The target is a TetR family transcriptional regulator from Actinomycetes.

Target sequence: MDRDTVLATALRLLDEVGLDGLSMRRLADALDIKAPTLYWHFADKRALLDALSAEIAAAAMDPVEHPLPGQAWPEWLADRARAFRRGLLAHRDGARLHAGTVPRAGDTTSLQRLVEMMIADGLSQEDTLGTVLAVSRYTVGCVIEEQQATEPLPDADRHFEHGLRVLLLGAQQDSLS

Starting minibinder sequence: MKKYTRKDVEELIAYAEEQAKDDPNGLENVAQARKALDDGKISAQTAAVLLYLTLYMVARANQ

Backbone model:
């Protein structure tokens, strides 16, 4: 039983039973293996969850790995936020999973390029960091709220886009100061 | 608005290692940022962003 098969099964279980229902025992049962075999791949539940979080993030961010030709950083960061939101929403409890884990860093070339574009456009290190964190926190917070609601939140997409625009306009104003 | 020097990043790395000492992925992420900086693949400014993102994730998850 390889690591990729274990992760794929765990992801399906996450969607089926949610984060609180996912356990090492349930995963071992779904794979038809004994628990010790599972612990060869993941030292504990947290290691499994960290790996799941990394898989979700990698899949979500792949389409926005590079800016479009000629795209400025505010539009590329917006596309990254949209992709990240879609990825978290695509899986049951995806935002809670993300918030409770520290995944291994994947390819950081994309984030490095974004940061360099922002600095080259005149943002300070403080404003660059603050902007990246603000967009990340905003995106995760919006998805947590949507996923915890007992009924679908009205106009969630439109409200997400509005707040994202406000954040990015604010970041651009700071660069002009 | 302080520009990050190599010395500033080394201090930030040490701080991040201490804060992430019980988080193997946090420590690995710090090590990856250090290596990228040492290899000349990222600037000190970019390394600082990566290190602060790691600190944020570690704090959010378990602190």
């Amino acid at each position: 039983m390889d690591r990729d098969t274990v992760l794929a099964t765990a992801l399906r279980l996450l969607d089926e039973v949610g984060l609180d229902g996912l356990s090492m025992r349930r995963l071992a049962d779904a794979l038809d293996i004994k628990a010790p075999t599972l612990y060869w791949h993941f030292a504990d539940k947290r290691a499994l969850l960290d790996a799941l979080s990394a898989e979700i993030a990698a899949a979500a961010m792949d389409p926005v790995e590079h800016p479009l030709p000629g795209q400025a950083w505010p539009e590329w960061l917006a596309d990254r936020a949209r992709a990240f939101r879609r990825g978290l929403l695509a899986h049951r409890d995806g935002a809670r999973l993300h918030a409770g884990t520290v995944p291994r860093a994947g390819d950081t070339t994309s984030l490095q390029r974004l940061v360099e574009m922002m600095i080259a456009d005149g943002l300070s290190q403080e404003d660059t960091l603050g902007t990246v964190l603000a967009v990340s926190r905003y995106t995760v917070g919006c998805v947590i709220e949507e996923q915890q609601a007992t009924e679908p939140l009205p106009d969630a997409d439109r409200h997400f886009e509005h707040g994202l625009r406000v954040l990015l306009l604010g970041a651009q104003q700071d660069s002009l100061s | 608005m302080k520009k990050y020097t190599r010395k500033d990043v080394e201090e930030l790395i040490a701080y991040a290692e201490e804060q992430a000492k019980d988080d193997p992925n946090g420590l690995e992420n710090v090590a990856q940022a250090r290596k990228a900086l040492d290899d000349g693949k990222i600037s000190a400014q970019t390394a600082a962003v990566l290190l602060y993102l790691t600190l944020y994730m570690v704090a959010r998850a378990n602190q």

All structures and binding outcomes described here are computed predictions, not measurements.

The first mutant carries A61L in the binder's third helix, where Ala61 rests against the target's Gly100 and Thr101. Predicted binding is essentially unchanged, and the starting design remains the reference for comparison. Leucine also reaches the target's Val102, but other contacts are lost, including a hydrogen bond from binder Arg60 to the target's His98 side chain, so gains and losses may cancel.

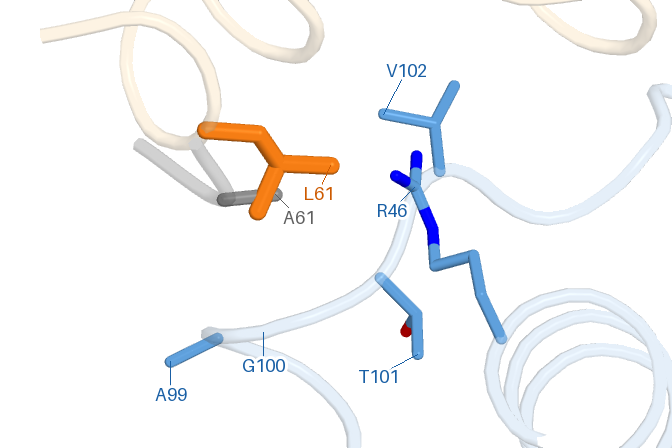
A61L beside the target's Gly100, Thr101 and Val102, with the old side chain in gray, the new one in orange and target residues in blue. Only one of the repeated predictions is pictured each time, with dashes for its possible hydrogen bonds; some don't hold up in repeat predictions, and the text doesn't count them.

D23G replaces a binder loop aspartate that forms a salt bridge with the target's Arg46 and touches Val102. The modelled interaction is about as strong as before, and the swap is not kept. Glycine makes no lasting contact, so either the salt bridge contributes little or new contacts elsewhere make up for it.

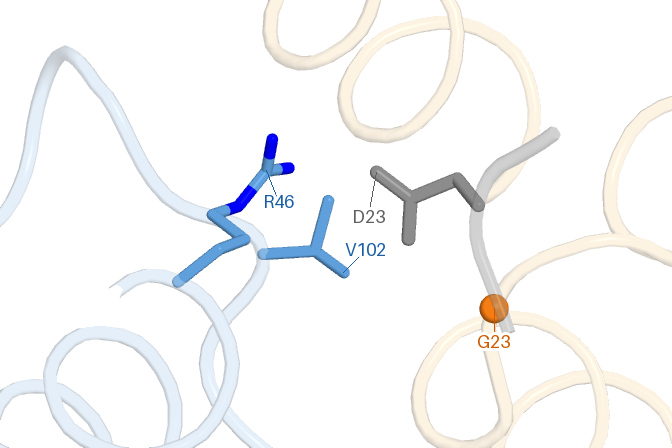
D23G with the target's Arg46 and Val102.

In the third helix, T46S alters a threonine lying against the target's Gln112 and Val115. This mutant is predicted to bind better and becomes the reference. Ser46 trades those contacts for a hydrogen bond to the target's Glu116, while binder Ala48 and Val49 gain contacts with the target's Gln125 and Thr128, respectively. Losing the methyl group may let the helix settle with the hydroxyl facing the carboxylate.

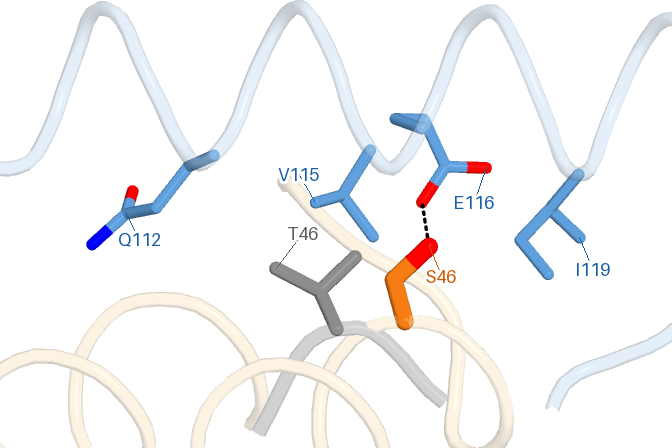
T46S with the target's Gln112, Val115, Glu116 and Ile119.

Y52F removes the hydroxyl from binder Tyr52, which leans on the target's Leu129. Predicted binding is much weaker, so tyrosine stays. Phenylalanine contacts the target's Val115, Thr128 and Val132 as well as Leu129, but binder Asp23 loses its salt bridge and binder Asn25 loses its hold on the target's Val102. The more hydrophobic ring may draw the binder into a pose that serves the other end of the interface poorly.

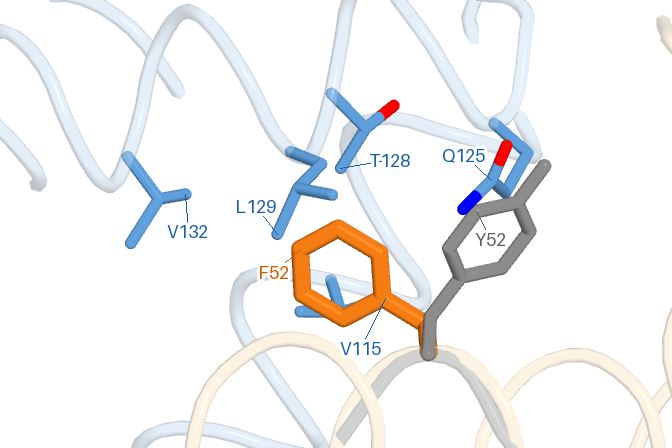
Y52F with the target's Val115, Gln125, Thr128, Leu129 and Val132, showing the old binder superimposed on the new pose.

Gln32, in the binder's second helix, touches the target's Ala105 and is swapped in Q32L. The mutant is predicted to bind about as well as the reference and is set aside. Leucine keeps the same contact, suggesting that extra hydrophobicity offers little here.

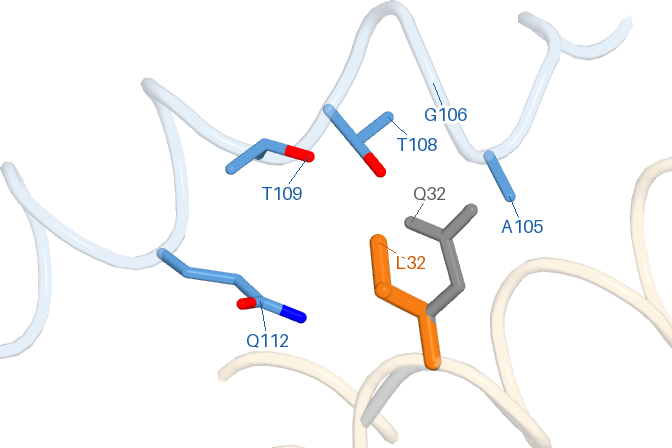
Q32L with the target's Ala105, Gly106, Thr108, Thr109 and Gln112.

K41L changes a binder loop lysine that only grazes the target's Glu116. The swap leaves predicted binding about level and is not retained. Leucine is just as marginal a partner, so the lysine's charge probably gains little from that glutamate.

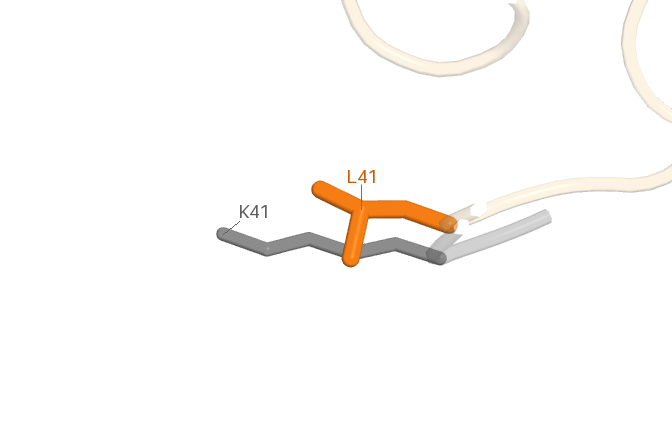
K41L, with no target residue near enough to be drawn.

The next mutant, M57W, replaces a third-helix methionine that sits against the target's Val102 and Pro103. The modelled interaction gets stronger, and this mutant, which also carries T46S, is the new reference. Trp57 keeps both contacts and extends to the target's Thr108 and Leu111, although binder Leu50 loses touch with Leu111. The broad indole ring probably covers this largely nonpolar patch more fully than the slender methionine.

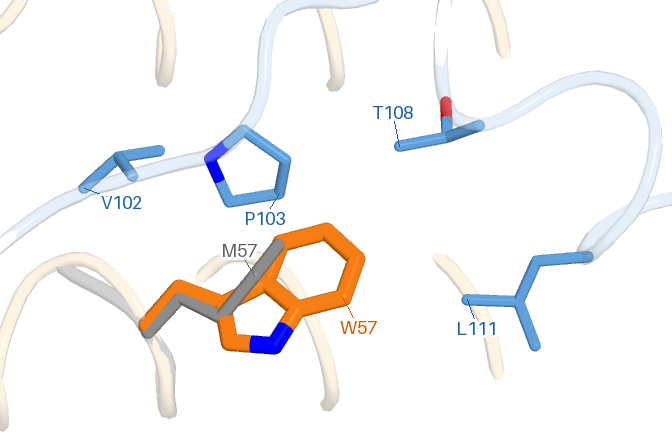
M57W with the target's Val102, Pro103, Thr108 and Leu111.

Q32E is made at a glutamine that, in the current reference, touches the target's Ala105 and hydrogen-bonds to its backbone and to Thr108. No real change in binding is predicted, and Gln32 stays. Glutamate keeps the Ala105 contact without the hydrogen bonds, which therefore seem dispensable, in line with the tolerance of leucine here.

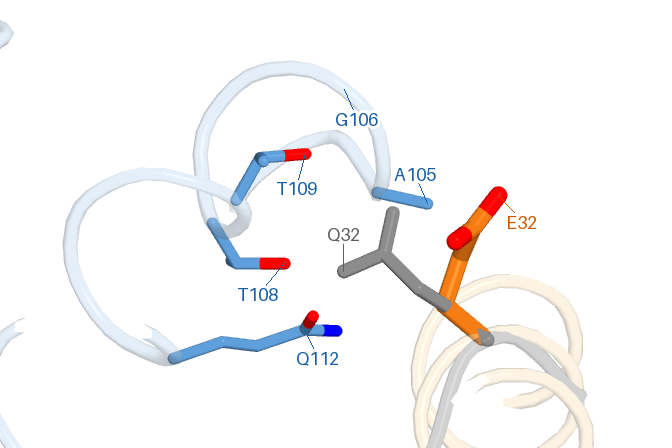
Q32E with the target's Ala105, Gly106, Thr108, Thr109 and Gln112.

Also in the second helix, E28M replaces a glutamate that just brushes the target's Ala105. Predicted binding holds steady, and the reference is unchanged. Methionine makes equally little contact, so a negative charge appears unnecessary at this position.

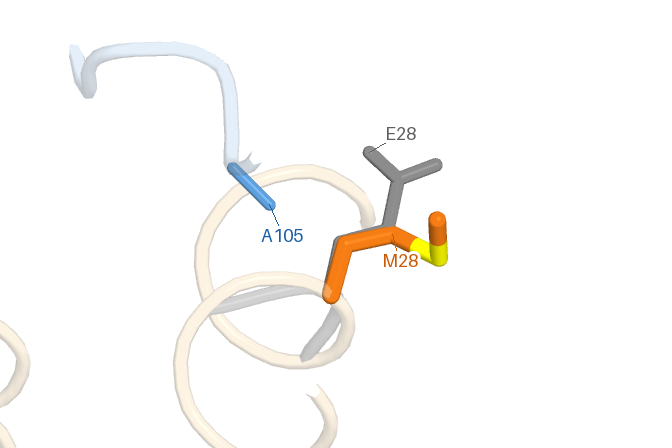
E28M with the target's Ala105.

T54V concerns a third-helix threonine with no consistent target contact. The swap is predicted to boost binding and joins T46S and M57W in the reference. Val54 makes no consistent contact either, and the only gain is binder Ala48 returning to the target's Gln125. That contact also returns with Q32E and E28M, so it does not explain the result. Replacing a hydroxyl with a methyl group may instead improve the binder's internal packing.

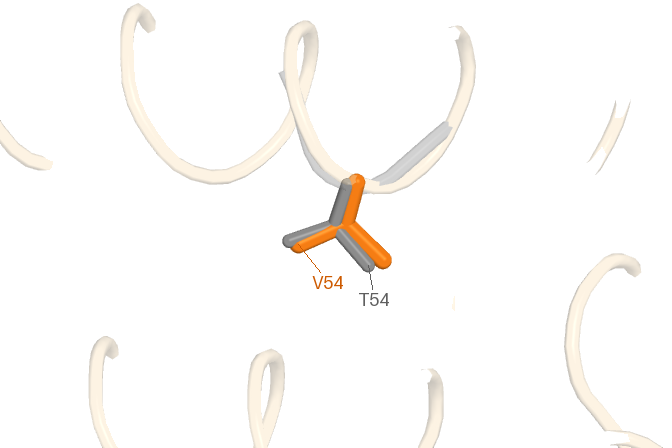
T54V, with no target residue within drawing range.

K41N revisits the loop lysine, still at the fringe of the target's Glu116. The modelled interaction is neither stronger nor weaker to any real degree, so Lys41 remains. Asparagine hardly reaches the glutamate, and charged, nonpolar and neutral polar side chains all appear acceptable here.

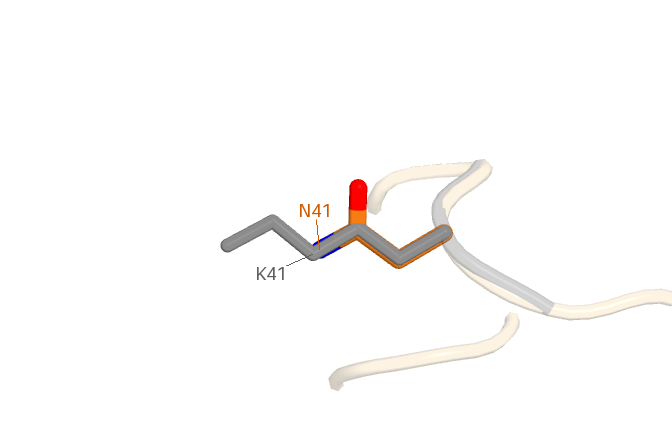
K41N, with no target residue close enough to appear.

Early in the third helix, Q45H replaces a glutamine resting on the target's Ile119. This mutant is predicted to bind worse and is dropped. Histidine keeps Ile119 and adds the target's Gln125, so the contacts do not account for the decline. Its rigid ring may fit less comfortably than the flexible glutamine.

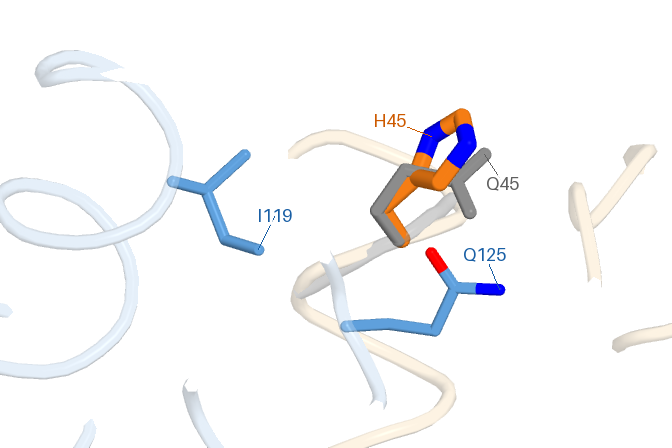
Q45H with the target's Ile119 and Gln125.

V49E changes a third-helix valine nestled among the target's Val115, Gln125, Thr128 and Leu129. The swap is predicted to diminish binding sharply, and valine is retained. Glutamate loses Leu129, and neighboring binder Ala48 loses the target's Gln125. The likely cost is burying a carboxylate in a largely nonpolar site with no compensating positive charge.

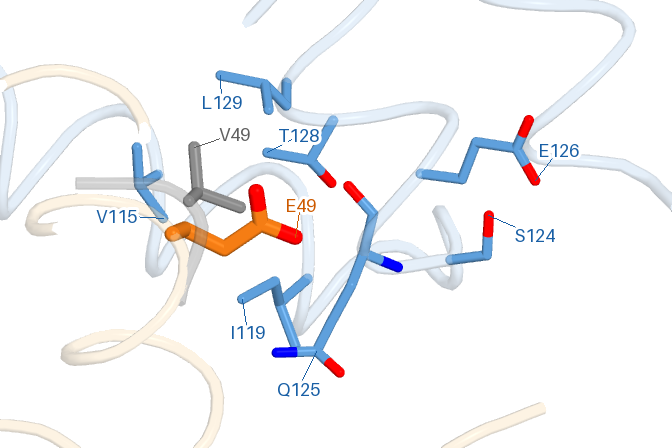
V49E with the target's Val115, Ile119, Ser124, Gln125, Glu126, Thr128 and Leu129.

N29A shortens a second-helix asparagine that touches the target's Ala105 and hydrogen-bonds to Thr108 and the Pro103 backbone. The modelled interaction gets far weaker, so the reference keeps Asn29. Alanine cannot make these bonds and scarcely reaches Ala105, while binder Asp23 also slips off the target's Val102. The amide probably anchors the second helix to this stretch of the target.

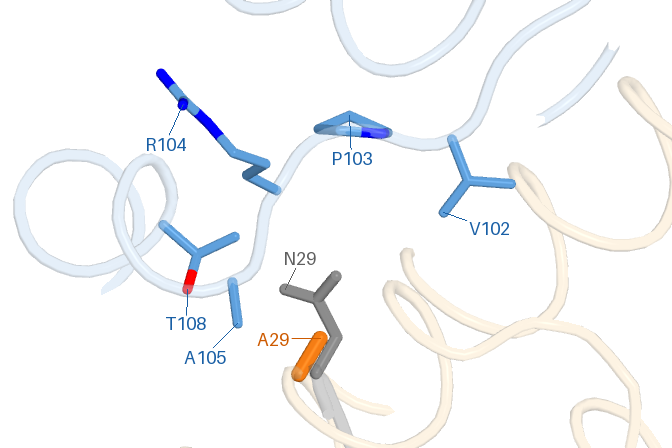
N29A with the target's Val102, Pro103, Arg104, Ala105 and Thr108.

E28R reverses the charge of binder Glu28, which is still only lightly in touch with the target's Ala105. Predicted binding is weaker, and the swap is discarded. Arginine merely skims the target's Gly106, and binder Ile42 loses contact with the target's Gln112. Since methionine is tolerated, the cause is probably the arginine itself, perhaps through repulsion from the target's Arg104, although no such contact is seen.

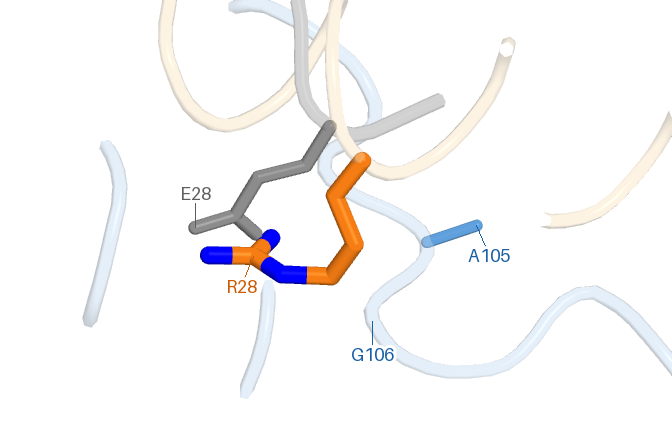
E28R with the target's Ala105 and Gly106.

At the binder's N-terminus, M1N replaces a methionine that touches the target's Ser124. The mutant is predicted to bind much like the reference and is not adopted. Asparagine keeps the contact and adds a hydrogen bond to Ser124, which may be worth little at a chain end that is probably mobile and exposed to water.

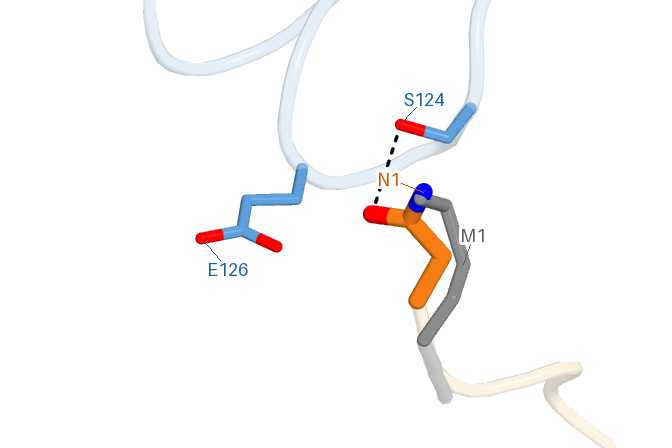
M1N with the target's Ser124 and Glu126.

The best design overall carries T46S, T54V and M57W. It is predicted to bind far better than the starting design, and its interface is modelled with confidence.

Final minibinder sequence: MKKYTRKDVEELIAYAEEQAKDDPNGLENVAQARKALDDGKISAQSAAVLLYLVLYWVARANQ

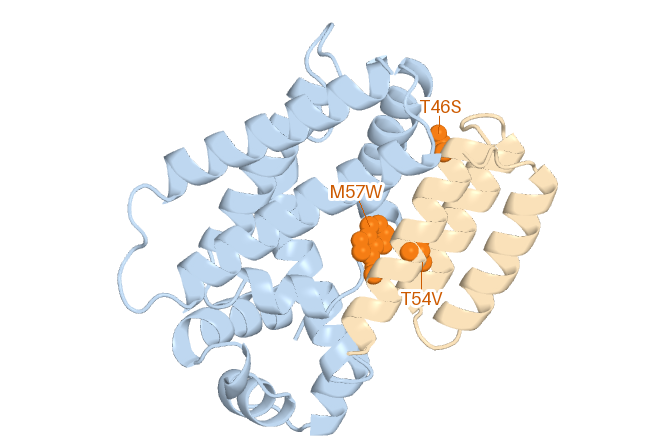
The whole final complex, with the target in pale blue, the binder in pale orange and the side chains that differ from the start as orange spheres.

The predictions favor a binder whose third helix lays nonpolar side chains along the target. They favor valine over glutamate at position 49, against the target's Val115 and Leu129, and a large aromatic at position 57, spanning the target's Val102, Pro103, Thr108 and Leu111. Valine is preferred to threonine at position 54, apparently for indirect reasons. Binder Leu50, Leu53 and Tyr56 complete the modelled packing, and Arg60 hydrogen-bonds to the target's His98, Ala99 and Thr101, but these positions are not varied.

Among polar side chains, the predictions favor a small hydroxyl at binder position 46 for the target's Glu116, and asparagine at position 29 for the target's Pro103 backbone and Thr108. Binder positions 1, 23, 32, 41 and 61 tolerate the swaps tried without a predicted gain. The changes most strongly disfavored are burying a negative charge at position 49, removing the amide of Asn29 and removing the hydroxyl of Tyr52. Histidine at position 45 and arginine at position 28 are also predicted to diminish binding.